# Variants of a minibinder against a Thioalkalivibrio gamma-glutamylcyclotransferase family protein

Target sequence: MSSPFIDLFVYGTLKRGYANFAAHCGHALEVVPASVPGWLYHLPHGYPGAVIAQERILAEGSDDPEADAALQWRHDPPASPAPVSGYDRIQGEIMRLPEPRRSLPPVDRLEDFRADGRGMYRRALVLADPDPSSGSGPASGPRPVWMYWMPEIPAGRYLRRGVWPEG

Starting binder sequence: GLGLTPAERQAILQAVWNEFRAADYRWWREERRRARAARRARGDDSDGAADDRRLRRELILMHEENEVGMRRLAALLQ

Co-folded model of the target and the binder:
Amino acid sequence: MSSPFIDLFVYGTLKRGYANFAAHCGHALEVVPASVPGWLYHLPHGYPGAVIAQERILAEGSDDPEADAALQWRHDPPASPAPVSGYDRIQGEIMRLPEPRRSLPPVDRLEDFRADGRGMYRRALVLADPDPSSGSGPASGPRPVWMYWMPEIPAGRYLRRGVWPEG
Amino acid sequence: GLGLTPAERQAILQAVWNEFRAADYRWWREERRRARAARRARGDDSDGAADDRRLRRELILMHEENEVGMRRLAALLQ
């Protein structure tokens, strides 16, 4: 049985009000403000790069959107994960996308994600913390979500507040 | 121009820009790997900050060239 949704945590041009939202995430069933531990950078050409800790990666992305959606849905998050010491928080939004087979590949192409690791971004399953003030309900615990990240960041402008593009 | 809708023009421009961005990053990653291997081959145990500064400057110049190409493409698609 295929999972009906796949969740993406987005922090750059895919956010509401940014250039790639309408074409890639405009059909989202739910948009929830959230954060993920990590560091965020503004790269010279108007794109972000995110670094996350290897120990927080629950799974690596594959070339099979249905398998990745199923993996997300089978993962049981802890009630309250311990914070990773020394990390900032990346601010963004969870996009709940229907039809993973149709929804995910265009985003993977946008981000140059390749399952063999040779693309620009990697994609990892991580825990995101929904913002308590979101309209999707109070204090739901951490949620497993897919996000794009970079193991190596070219020198860029560090965003101490975790908010792209200015922050 | 070519009889494209605004949406078709935007899709082409975005696709080409994404290819430029991705190619530049992949070039940078490979050059960084080569620079690290060269330092190790000559017994240089430094963290490579000088190489990283040089490659960053080169990456910025490549991205600036891409912006010029994008403006030309946008004009051709009008």

The target is a gamma-glutamylcyclotransferase family protein from an unclassified Thioalkalivibrio, and the site lies mostly in its loops. Helix 1 of the 78-residue binder runs past target H45, Y47, L110, D112 and M120 to the E152–P154 segment, while helix 2 meets target H45, P154 and A155. All structures and changes in binding described here are computed predictions, not experimental observations.

## Round 1: A22I

Binder A22, on helix 1, rests against target D112 and M120 and is enlarged to isoleucine. The variant comes out ahead of the start in the prediction and becomes the running best. I22 has the same partners, so its larger nonpolar side chain probably fills the space beside M120 more fully. Contacts around target H45 also rearrange.

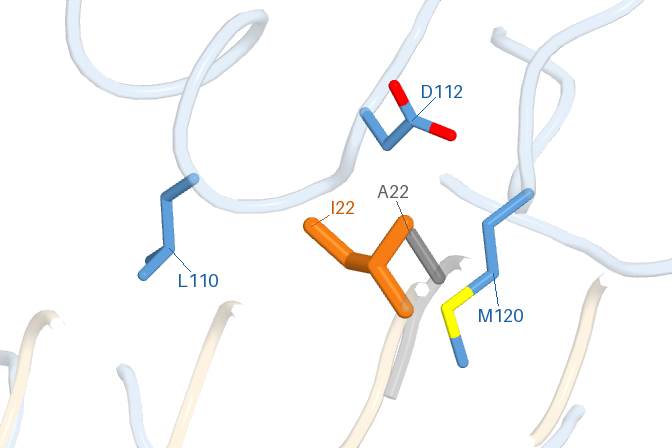
A22I beside target L110, D112 and M120, with the old side chain gray, the new one orange and target residues blue. These views use one predicted model apiece and draw its polar contacts as dashes; the description keeps to bonds found in a majority of the models.

## Round 2: R21E

This edit reverses the charge of binder R21, which lies against target Y47 and M120, hydrogen-bonds to the L110 backbone and forms a salt bridge with E111. The modelled interface deteriorates sharply, and R21 stays. The variant cannot be placed reliably on the target. Glutamate would plausibly be repelled by E111 and cannot replace arginine as a hydrogen-bond donor.

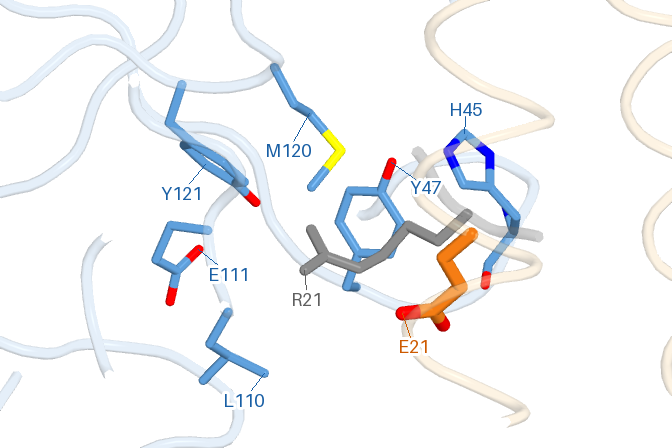
R21E among target Y47, L110, E111 and M120.

## Round 3: R33I and R56E

Binder R33, on helix 1, only grazes target E152, while R56, on helix 2, contacts target A155 and hydrogen-bonds to its backbone. With isoleucine and glutamate in their places, the design comes out behind in the prediction and is dropped. I33 has no lasting partner, and E56 touches A155 without the hydrogen bond. That loss, or the reduced positive charge near E152, may be responsible.

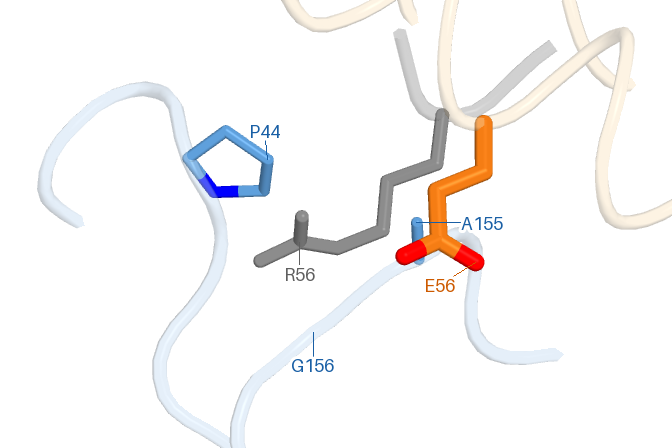
R56E near target P44, A155 and G156.

## Round 4: D24A and R56Y

Alanine replaces binder D24, which touches and hydrogen-bonds to target H45, and tyrosine replaces R56 beside target A155. The modelled interface improves, and both edits are carried forward. A24 makes no consistent contact, whereas Y56 keeps the bond to the A155 backbone and spreads over target P44, P154, A155 and G156. A ring may suit this proline-rich patch, but neither edit can be credited alone.

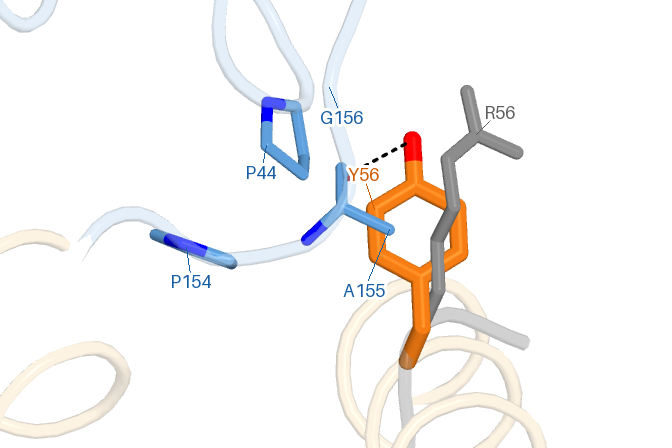
R56Y with target P44, P154, A155 and G156.

## Round 5: Y56A

Binder Y56, covering that patch, is cut back to alanine. The prediction is essentially level, and the running best keeps tyrosine. A56 merely brushes target A155, and binder I60 leaves target P44. The ring's contacts therefore seem to add little, suggesting that round 4 gained from removing D24 or R56.

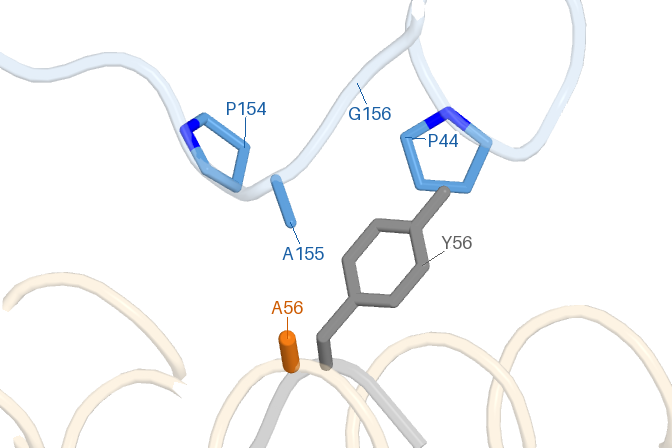
Y56A with target P44, P154, A155 and G156.

## Round 6: N18Y

On helix 1, binder N18 hydrogen-bonds to the backbone of target L110 and is exchanged for tyrosine. This variant falls behind in the prediction, so asparagine remains. Y18 leans on L110 and bonds to target N20 instead. The short amide's backbone bond appears to be worth more than these replacements.

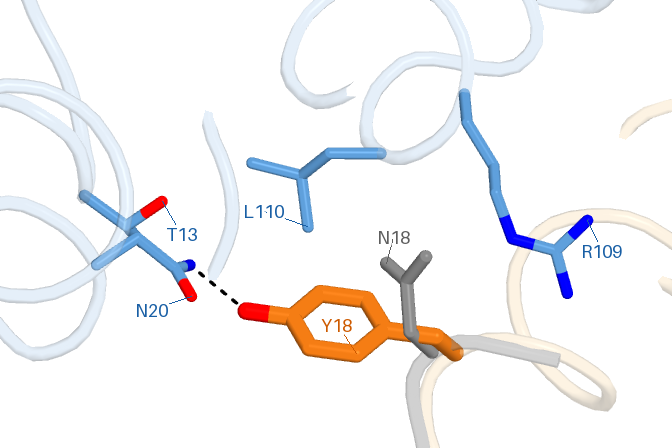
N18Y near target T13, N20, R109 and L110.

## Round 7: W28I

Isoleucine replaces binder W28, whose ring lies across target E152, I153 and P154. The result is a large deterioration of the modelled interface, and the edit is discarded. No dependable pose emerges from which to read contacts. A compact, branched side chain probably cannot cover this loop as the broad indole does.

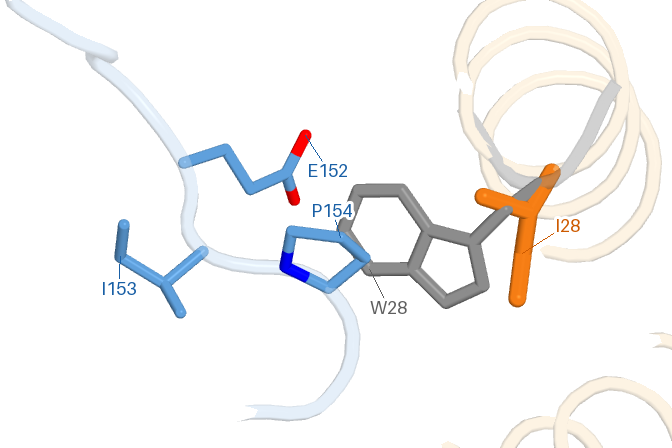
W28I beside target E152, I153 and P154.

## Round 8: R21Y and E64H

Binder R21, the partner of target L110 and E111, becomes tyrosine, and E64, on helix 2 at the fringe of target H45, becomes histidine. The pair comes out far behind in the prediction and is not kept. The binder's placement is uncertain. Losing arginine's polar contacts is the likelier cause, given round 2, though E64H may contribute.

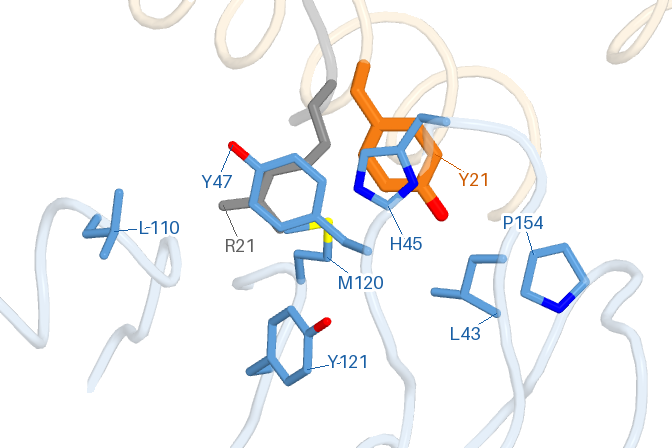
R21Y among target H45, Y47, L110 and M120.

## Round 9: R26H and G69V

Binder R26 forms a salt bridge with target D112 but sits near the positive target R114. It becomes histidine, while G69, on helix 2 with no regular target contact, becomes valine. The modelled interface improves, making this the running best.

H26 hydrogen-bonds to D112 and touches target G119, and V69 stays off the interface. Binder W17 and H63 gain bonds to the target H45 backbone, while some packing elsewhere is lost. Relief of charge repulsion and a steadier helix 2 are both plausible reasons, and the round does not separate them.

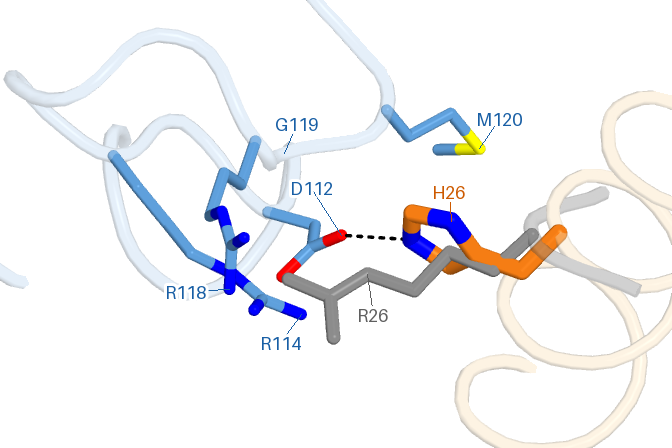
R26H near target D112, R114 and G119.

## Round 10: I22A and Y56Q

Binder I22, against target D112 and M120, returns to alanine, and Y56, against target P44, A155 and G156, becomes glutamine. The prediction puts this variant far behind, and neither edit is retained. A22 reaches only D112 and Q56 only A155, while binder W17 and N18 lose their bonds to the target backbone. Rounds 1 and 5 point toward position 22, although glutamine may add to the cost.

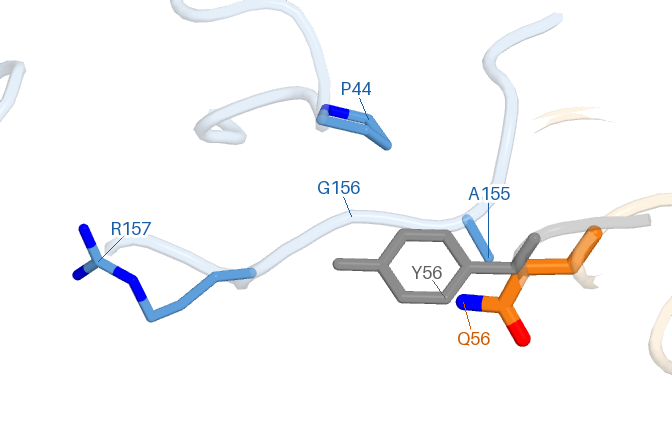
Y56Q with target P44, A155, G156 and R157.

## Round 11: H26T

Threonine takes the place of binder H26, which bonds to target D112 and touches G119. The modelled interface deteriorates, so histidine stays. T26 holds neither contact, probably because it is too short. A new salt bridge between binder R33 and target E152 apparently does not compensate.

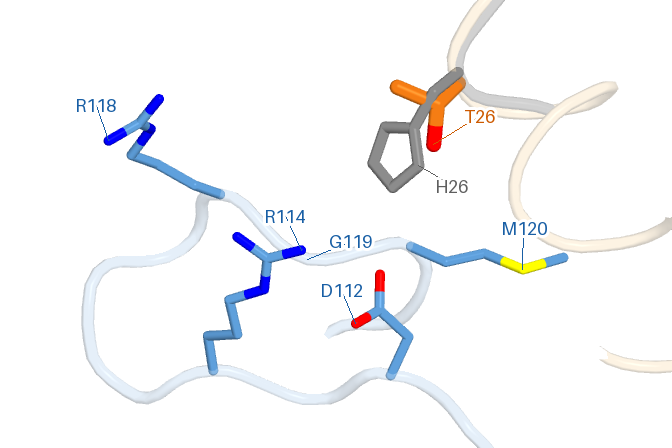
H26T near target D112, R114 and G119.

## Round 12: R21L and I22Y

Binder R21 now lies against target H45 and Y47, still bonded to L110 and E111. It becomes leucine, and neighbouring I22, on target D112 and M120, becomes tyrosine. The design lands far behind in the prediction and is set aside. It has no trustworthy pose. Leucine lacks arginine's polar end and tyrosine may crowd its position, so either could be at fault.

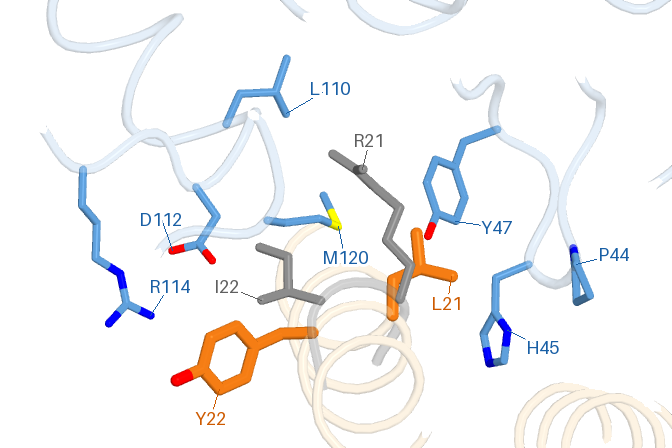
R21L and I22Y laid onto the earlier design's pose, with target Y47, L110, D112 and M120.

## Round 13: R21V and W28T

Small branched side chains replace both binder R21, which reaches target L110 and E111, and W28, which covers target E152–P154. The modelled interface deteriorates greatly, leaving the running best unchanged. V21 touches target Y47 and M120 without polar bonds, T28 retains only P154, and binder Y25 loses its bond to the E152 backbone. Both truncations probably contribute.

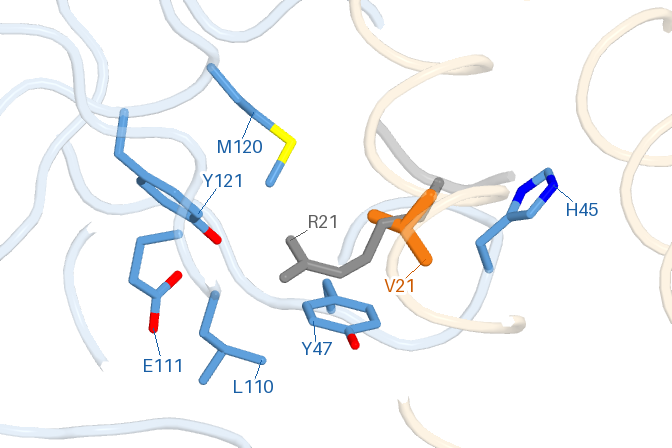
R21V among target Y47, L110, E111 and M120.

## Round 14: W17N and E31R

On helix 1, binder W17 rests on target H45 and bonds to its backbone, while E31 has no stable target contact. Changed to asparagine and arginine, they put the design behind in the prediction, and both edits are dropped. Neither new residue engages the target, and binder R21 also loses touch with H45. Removal of the indole is the more direct explanation.

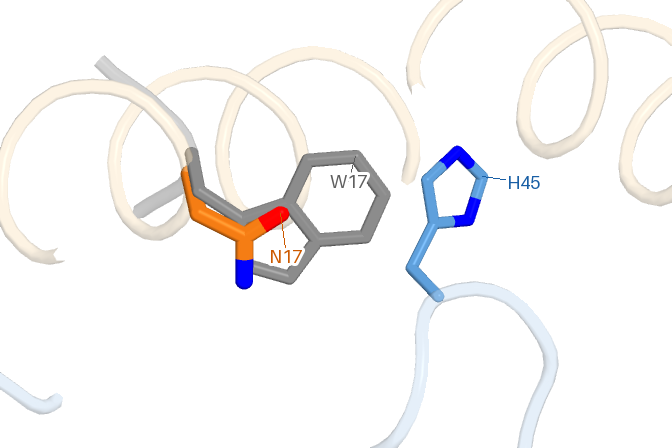
W17N beside target H45.

## Round 15: Q14L and M62N

Binder Q14, skimming target A19 and N20 from helix 1, becomes leucine, and M62, skimming target H45 from helix 2, becomes asparagine. The prediction hardly moves, and the running best stands. L14 meets A19 and N62 hydrogen-bonds to H45, but binder W17 loses its packing there and H63 shifts its backbone bond to target P44. Gains and losses may cancel.

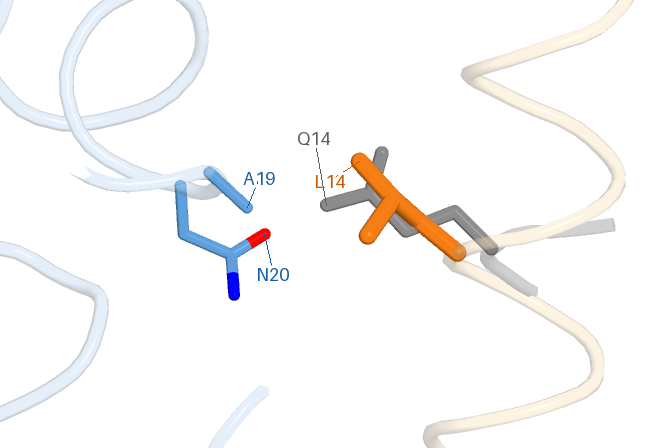
Q14L beside target A19 and N20.

## Round 16: R21A and A24E

Alanine replaces binder R21, bonded to target L110 and E111, and glutamate replaces A24, just within reach of target H45. A steep deterioration of the modelled interface follows, and the pair is rejected. A21 still touches target H45 and Y47, and E24 hydrogen-bonds to H45. Arginine's missing bonds probably dominate, though restoring an acid at position 24 may also cost something.

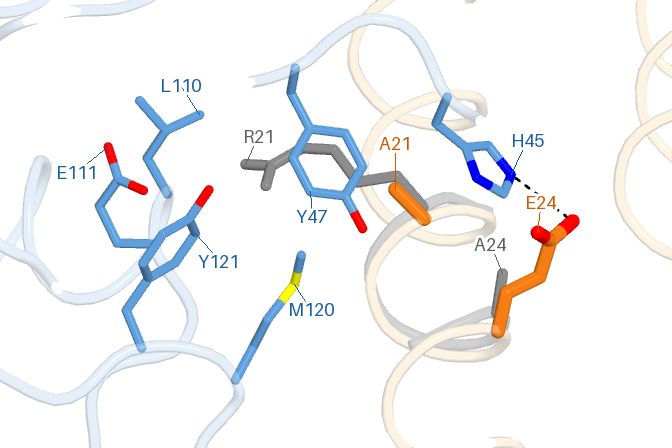
R21A and A24E with target H45, Y47, L110 and E111.

## Round 17: I22V

Binder I22, in contact with target D112 and M120, is shortened by a carbon to valine. The two designs come out about even in the prediction, and isoleucine is kept. V22 holds the same partners, suggesting that either branched side chain fills this space adequately.

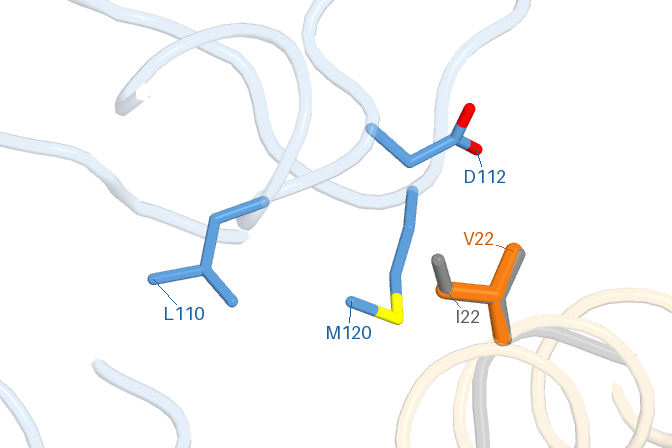
I22V beside target L110, D112 and M120.

## Round 18: R21M and L59Y

Binder R21, with its links to target L110 and E111, becomes methionine, and L59, on helix 2 against target P44 and P154, becomes tyrosine. The variant comes out far behind in the prediction and is not adopted. M21 preserves packing with target H45 and Y47 but no polar bonds. Y59 adds contact with H45, while binder H63 and N66 lose their hydrogen bonds to it. Nonpolar length alone seems insufficient at position 21, though Y59 may also disturb its neighbours.

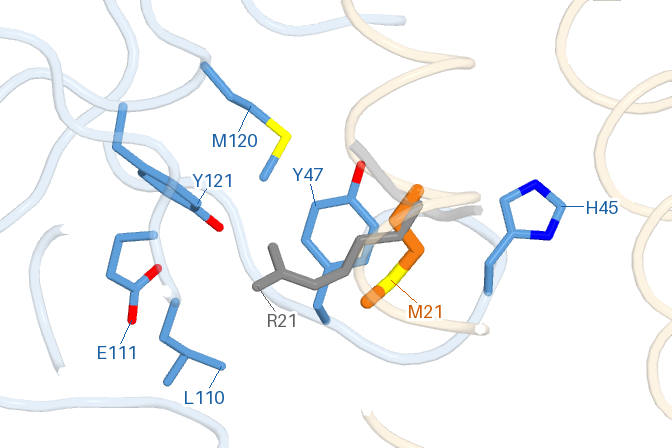
R21M among target H45, Y47, L110 and E111.

## The best design and what the target favors

The round 9 design is the best overall and comes out far ahead of the start in the prediction. It carries A22I, D24A, R26H, R56Y and G69V.

Final binder sequence: GLGLTPAERQAILQAVWNEFRIAAYHWWREERRRARAARRARGDDSDGAADDRRLYRELILMHEENEVVMRRLAALLQ

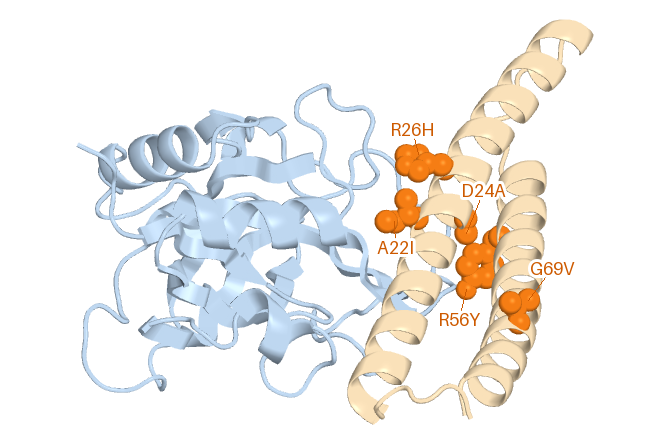
The whole final complex, with the target pale blue, the binder pale orange and side chains that differ from the start as orange spheres.

The predictions favor an interface carried mainly by binder helix 1. Position 21 calls for arginine, which combines packing against target H45 and Y47 with bonds to L110 and E111. Every variant lacking it falls far behind, although only glutamate is tested alone. Position 28 favors tryptophan's broad ring over target E152–P154, and position 22 isoleucine or valine beside target M120.

Around these, the predictions favor binder N18 for the target L110 backbone, H26 for target D112 and probably W17 for target H45. Binder Y25 and R29 also bond to the target backbone but are never varied. On helix 2, binder L59, I60, H63 and N66 line the target P44–H45 loop, and position 56 accepts tyrosine or alanine about equally.

The changes to avoid are acidic or uncharged residues at binder position 21, smaller side chains at 26 or 28, alanine at 22 and a bulky ring at 18. Extra contacts at the edges of the site do not by themselves improve predicted binding.